Designing a minibinder for a Vibrio DUF3859 protein

A leucine in a loop marks this site on the target, a DUF3859 domain-containing protein from Vibrio. All structures and binding outcomes here come from computation, not measurement.

Target sequence: MIHNKMSVIGLLSILTLLGGCTSTLETQSTQAQQTKTNAAATVLINQFGQATPIVNNNQVVGYSFQDDSDTVTAKIGQFFGFRYKATQTIKLSAGSTQATVESSLPVVIEVTHPAINGSTSSSWNDTLYFGRQNYVMWQFESNQELVAGKWTVAVKLNNQTIAEKEFSVDVSENSKG

Starting 63-residue binder: PPFTAEGMEEFLYYNNPPLDEYLDNDDADEISSLLDRAERRFGEEGRDVLRDVIRQRRRNRAQ

Predicted structure:
Amino acid sequence: MIHNKMSVIGLLSILTLLGGCTSTLETQSTQAQQTKTNAAATVLINQFGQATPIVNNNQVVGYSFQDDSDTVTAKIGQFFGFRYKATQTIKLSAGSTQATVESSLPVVIEVTHPAINGSTSSSWNDTLYFGRQNYVMWQFESNQELVAGKWTVAVKLNNQTIAEKEFSVDVSENSKG
Amino acid sequence: PPFTAEGMEEFLYYNNPPLDEYLDNDDADEISSLLDRAERRFGEEGRDVLRDVIRQRRRNRAQ
């Protein structure tokens, strides 16, 4: 339960629609090159920035991004992060035509930020779903979290970063709730 | 054309993202075309691997 405060928004931190952003592909080519053949999954970040939850039947089913911007104005209630799609790396045993195809894999979300109560990172467990859009979101929930500076949001699979995006977070006096 | 695990893994790496779209959209023509491409490149073993991957993905989506 210790991680629930950050990942409760993640009851559907998953899901999903296909979208293509060619410039996101170019950005992820460097990360995909790094993880192309050696990681259990590779990822494409296809939207990022400030976002608003999309709610259907009292459930968050996704997020609508304001625009593709790495500048974030911190205020209570504001979401920011990214959407990604993942592809499983399929491996075959030598001399075999058998593969194991997973529907999902466990990941760790790690957000690096300026100090909040002495800590410069926050992390929580999440699930990467293949064949779907996945969302990674930070919601500012308290005044202590309204800290200007560089924030980096990362997805880690088997202790390896498979996606990350850096954001510049600004704070205004009107952002505090 | 000879089947190798490495070659088939590379084929799947580049074609898995399109395959997910075809499955999401129930695009039977594109799925059939991909199976034919696997067979042309790797023979019946290549088609069999891809068919098995497709069957597993469909099963996972039905849950």

That leucine, target L92, initially lies against binder A5 and M8 in helix 1 and V49 in helix 3. Helix 1 also reaches target T87, I90 and K91, while helix 3 follows target T97 to V101. Each step mutates the parent, the best binder so far, and is compared with it.

1. What does A5I+R57L do? Predicted binding is stronger, and this variant becomes the parent. In helix 1, I5 offers target L92 more hydrophobic surface than alanine does. In helix 3, L57 rests against target V101, which arginine only grazes. The pose shifts, adding contact between binder V53 and target I90. Either mutation may help by matching nonpolar surfaces.

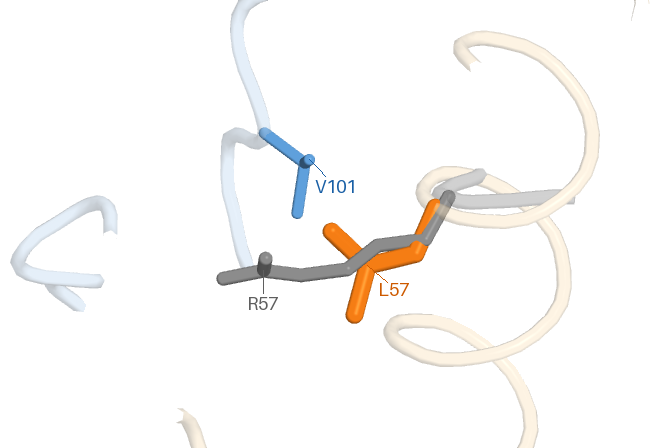
R57L near target V101, with the old binder overlaid on the new pose, the old side chain gray, the new one orange and target residues blue. Only one of the repeated predictions is pictured each time, with dashes for its possible hydrogen bonds; the description keeps to bonds found in a majority of the models.

2. How does M8Y+E10M+Y13F+L57H fare? It underperforms badly in silico, with no reliable pose. In the parent, binder M8 and L57 cover target L92 and V101, while E10 and Y13 make little contact. More polar rings may suit those hydrophobic spots poorly.

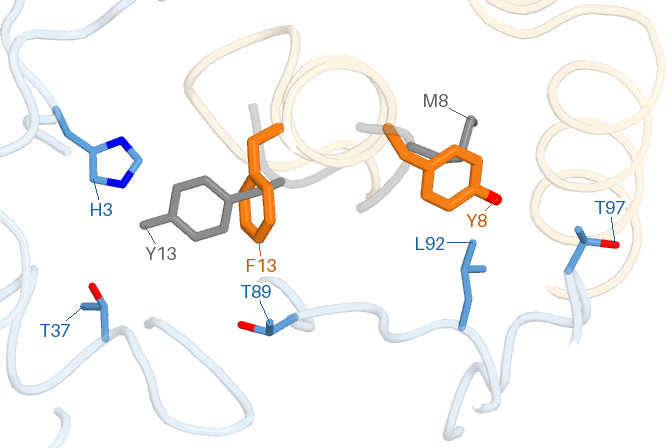
Y13F and M8Y overlaid on the parent's pose, near target T37, T89 and L92.

3. What follows from F3I+L12F+D24S+E45F? Predicted binding is far weaker, and the binder's placement becomes uncertain. The mutations disturb contacts of binder F3 with target T97 and binder L12 with target I90. Serine also cannot replace binder D24's salt bridge to target K85. No single cause stands out.

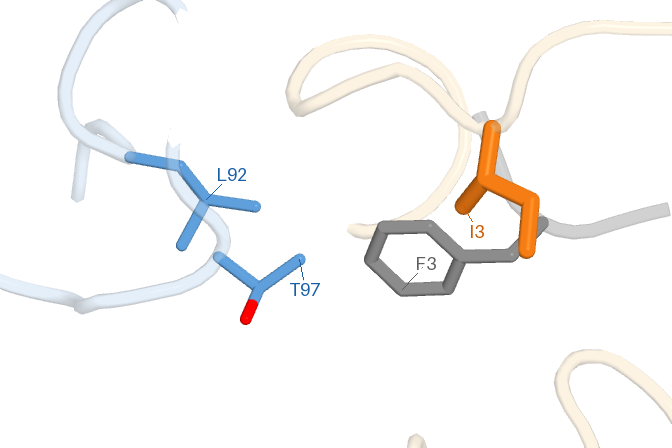
F3I overlaid on the parent's pose, near target L92 and T97.

4. What about N16D+V49A? This is expected to be a much weaker binder, and no dependable complex emerges. Binder N16 hydrogen-bonds to the backbone of target Q88, and binder V49 touches target T97. Aspartate lacks the amide's hydrogen-bond donor and alanine offers less packing, so either could matter.

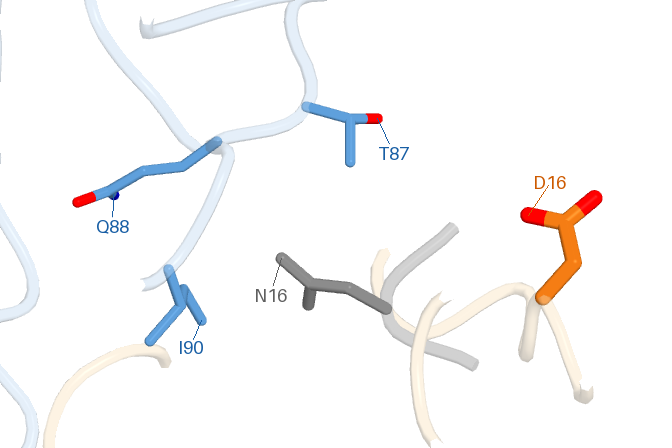
N16D overlaid on the parent's pose, near target T87, Q88 and I90.

5. And V49A+V53L, both in helix 3? Predicted binding is again far weaker, without a settled pose. The parent's valines fit against target T97, I90 and V101. Shrinking one and enlarging the other may spoil that fit. V49A recurs from step 4, making it suspect, though it is never tested alone.

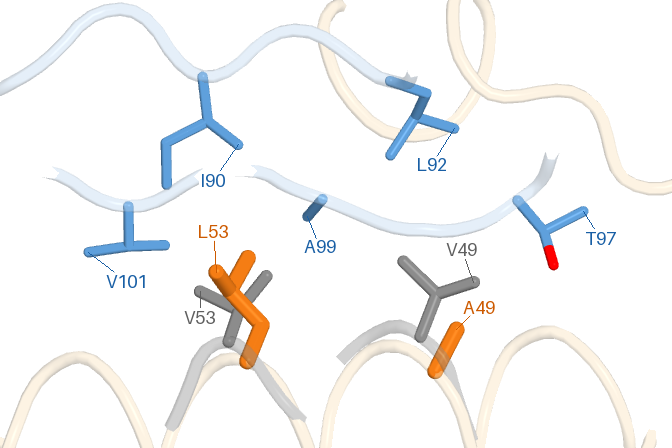
V53L and V49A overlaid on the parent's pose, near target I90, T97 and V101.

6. How does L12F+Y14E compare? It underperforms in silico. Binder F12 still meets target I90, and position 14 has no lasting target contact before or after. Binder E9, however, stops packing against target L92, perhaps because the bulkier ring nudges helix 1.

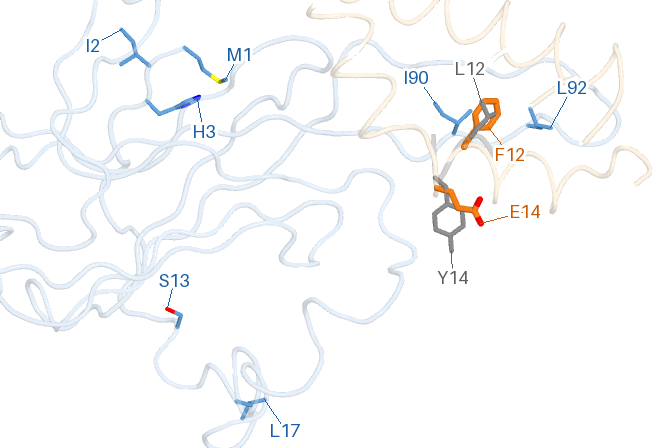
L12F and Y14E, with target residues including I90 and L92.

7. What happens with E9Q+Y13E+P17Y+V53L? Predicted binding is much weaker, with no trustworthy pose. Binder E9 forms a salt bridge with target K91 and hydrogen-bonds to the backbone of target L92. Neutral glutamine cannot keep the charge pairing, but changes beside target T37, T87 and V101 could contribute too.

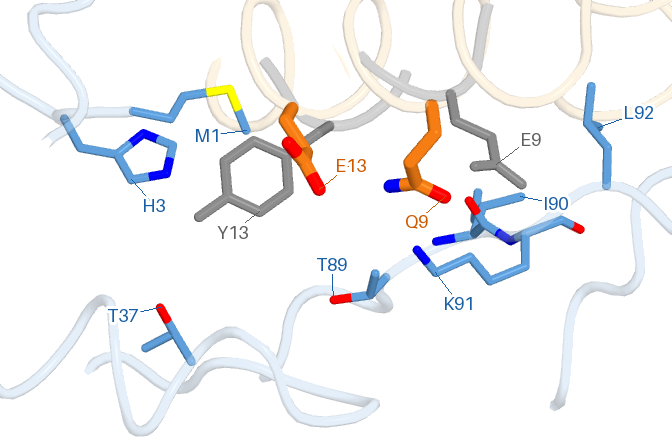
E9Q and Y13E overlaid on the parent's pose, near target T37, K91 and L92.

8. What does F3S+Q63W do at the binder's ends? The result is expected to be a weaker binder. W63 lies against target R132, which glutamine merely brushes, but S3 gives up phenylalanine's contact with target T97. The pose moves, breaking binder E9's salt bridge to target K91. These losses seem to outweigh the gain.

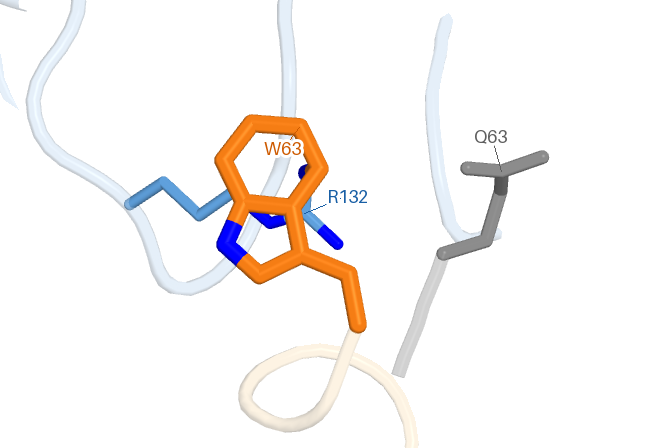
Q63W beside target R132.

9. How does Y13K+D20E+V49H perform? It underperforms by a wide margin in silico and cannot be placed reliably. Binder D20 hydrogen-bonds to target T87, a geometry that longer glutamate may miss. Histidine may crowd binder V49's spot beside target T97, while the replaced Y13 only skims target T37.

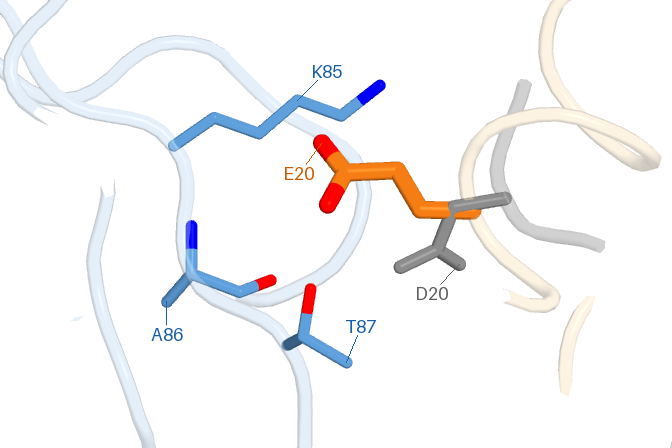
D20E overlaid on the parent's pose, near target K85, A86 and T87.

10. What comes of Y14R+D20Q+N60Q? Predicted binding is weaker. Binder Q60 preserves asparagine's contacts with target S103 and the backbone of target E102, and position 14 still has no steady partner. Binder Q20 loses the hydrogen bond to target T87 and the pose shifts, suggesting that short, acidic aspartate fits better.

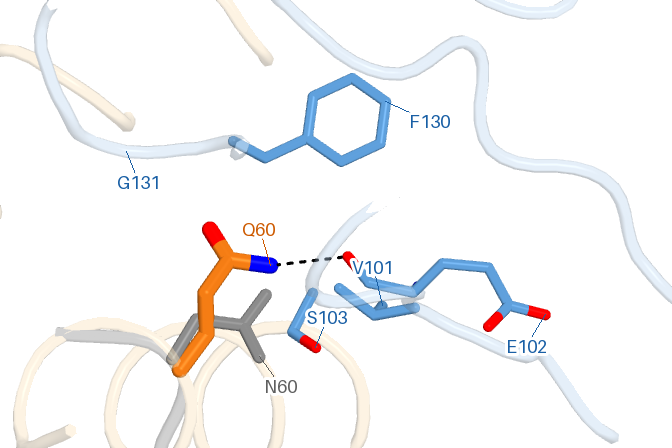
N60Q near target V101, E102 and S103, with the old binder overlaid on the new pose.

11. What is the effect of P17F+R41Q+D48A? It outperforms the parent in silico and replaces it. Binder P17 touches only target T87, whereas F17 also spreads across the neighboring strand at target T42, V43 and L44. Binder D20 gains a salt bridge to target K85. Positions 41 and 48 make no steady contact, so the broad ring is the likeliest, though unproven, cause.

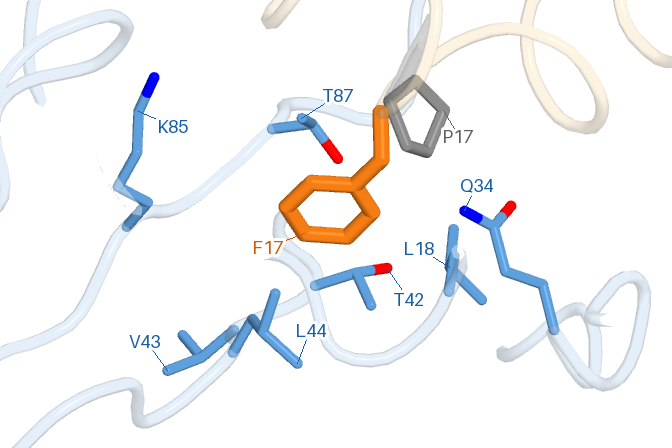
P17F near target T42, V43, L44 and T87, with the old binder overlaid on the new pose.

12. How does helix 3 respond to L57S+N60K+R61D? Predicted binding is far weaker, leaving the pose unresolved. Serine removes hydrophobic cover from target V101, and lysine replaces the amide bonded to target E102's backbone. Any relief of repulsion between binder R61 and target K85 appears insufficient.

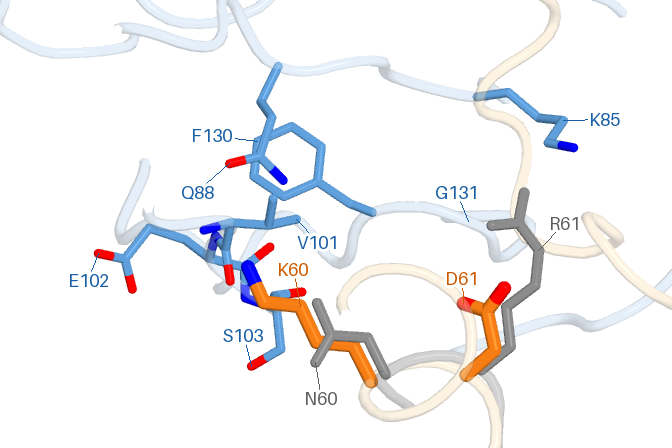
N60K and R61D overlaid on the parent's pose, near target K85, E102 and S103.

13. What does E10D+N16G+P18A+E45W bring? It is expected to be a stronger binder and becomes the parent. Binder E45 rests on target T97, whereas W45 covers target L92 and hydrogen-bonds to target S96's backbone. Binder D10 turns a glancing contact with target K36 into a salt bridge. G16 gives up a hydrogen bond to target T87, and A18 stays off the interface. Binder I5 and A48 newly meet target A94 and T97, respectively. The added packing and charge pairing may share the credit.

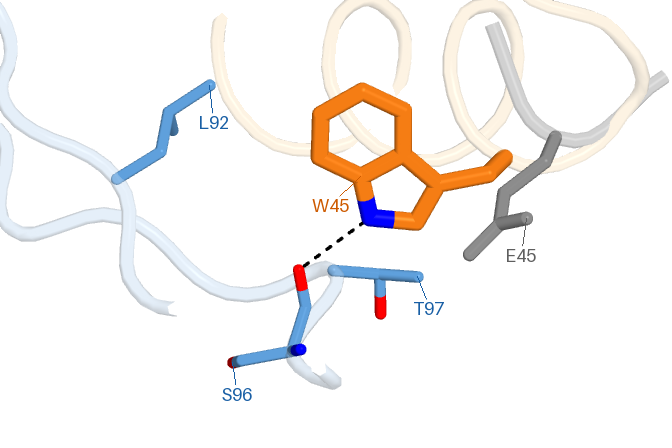
E45W beside target L92, S96 and T97.

14. How does E9R+D20N+E21Q+Y22L turn out? It heavily underperforms in silico, yielding no credible pose. The mutations remove the acids paired with target K91 and K85, and binder R9 would probably repel the former. Binder positions 21 and 22 have no steady target contact, yet cannot be ruled out.

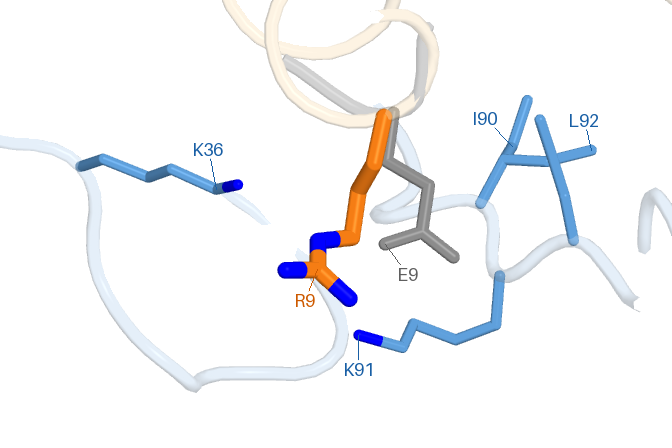
E9R overlaid on the parent's pose, near target I90, K91 and L92.

15. What about F17V+D27S+A48Q+D52E? Predicted binding is weaker. Binder V17 retains target L44 and T87 but loses the ring's wider footprint. Binder E52 drops aspartate's hydrogen bond to target A99's backbone, and binder D20 trades its target K85 salt bridge for a hydrogen bond to target T87. Q48 still touches target T97, and S27 stays clear. Reduced strand coverage plausibly contributes.

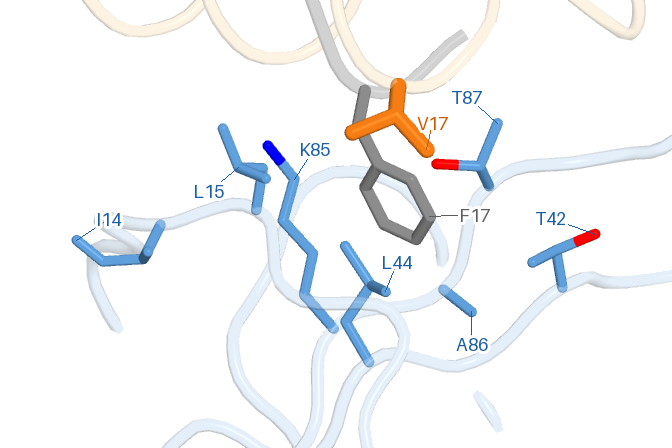
F17V near target T42, L44, K85 and T87.

16. What does E21M+Y22V do in helix 1? This is expected to be a much weaker binder. Neither position has a steady target contact before or after, so the contacts do not explain the result.

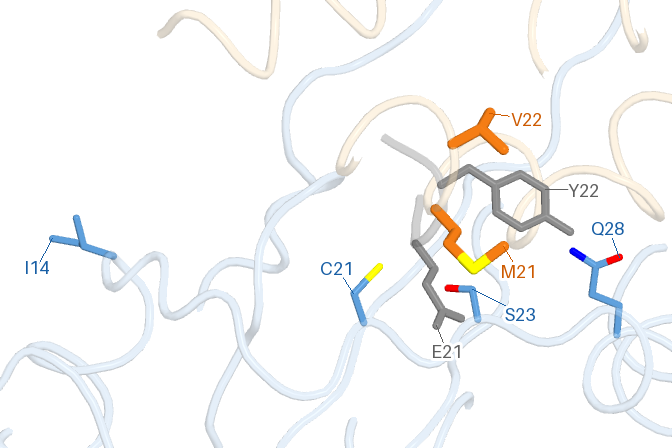
E21M and Y22V, with target I14, C21, S23 and Q28.

The best design comes from step 13 and carries A5I+E10D+N16G+P17F+P18A+R41Q+E45W+D48A+R57L. Its predicted binding is far stronger than the starting design's, and its interface is modelled with confidence.

Final sequence: PPFTIEGMEDFLYYNGFALDEYLDNDDADEISSLLDRAERQFGEWGRAVLRDVIRQLRRNRAQ

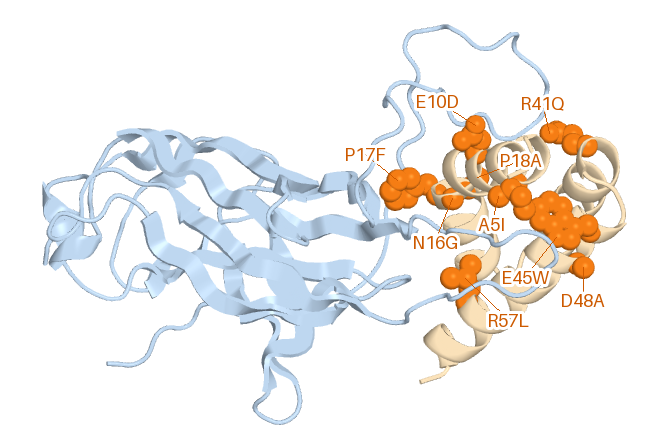
The final complex, with the target pale blue, the binder pale orange and side chains that differ from the start as orange spheres.

What does this target want? Because mutations always come in groups, preferences at single positions remain inferences. The predictions favor hydrophobic cover for target I90, L92 and V101, supplied by binder I5, M8, L12, W45, V49, V53 and L57. They also favor a broad ring such as binder F17 across the strands at target T42 to L44 and K85 to T87.

Around that packing, they favor acids facing lysines: binder E9 for target K91, D10 for target K36, and D20 and D24 for target K85. Polar side chains reach the target's loop backbone, with binder Y13 bonding to target T35 and T37, D52 to target A99, Q56 to target A99 and V101, and N60 to target E102.

The predictions argue against removing the acids at binder positions 9 and 20, resizing L12, V49 or V53, shrinking F17, or making position 57 polar. Binder E21 and Y22 also deserve caution, since changing them together greatly weakens predicted binding despite their lack of steady target contact.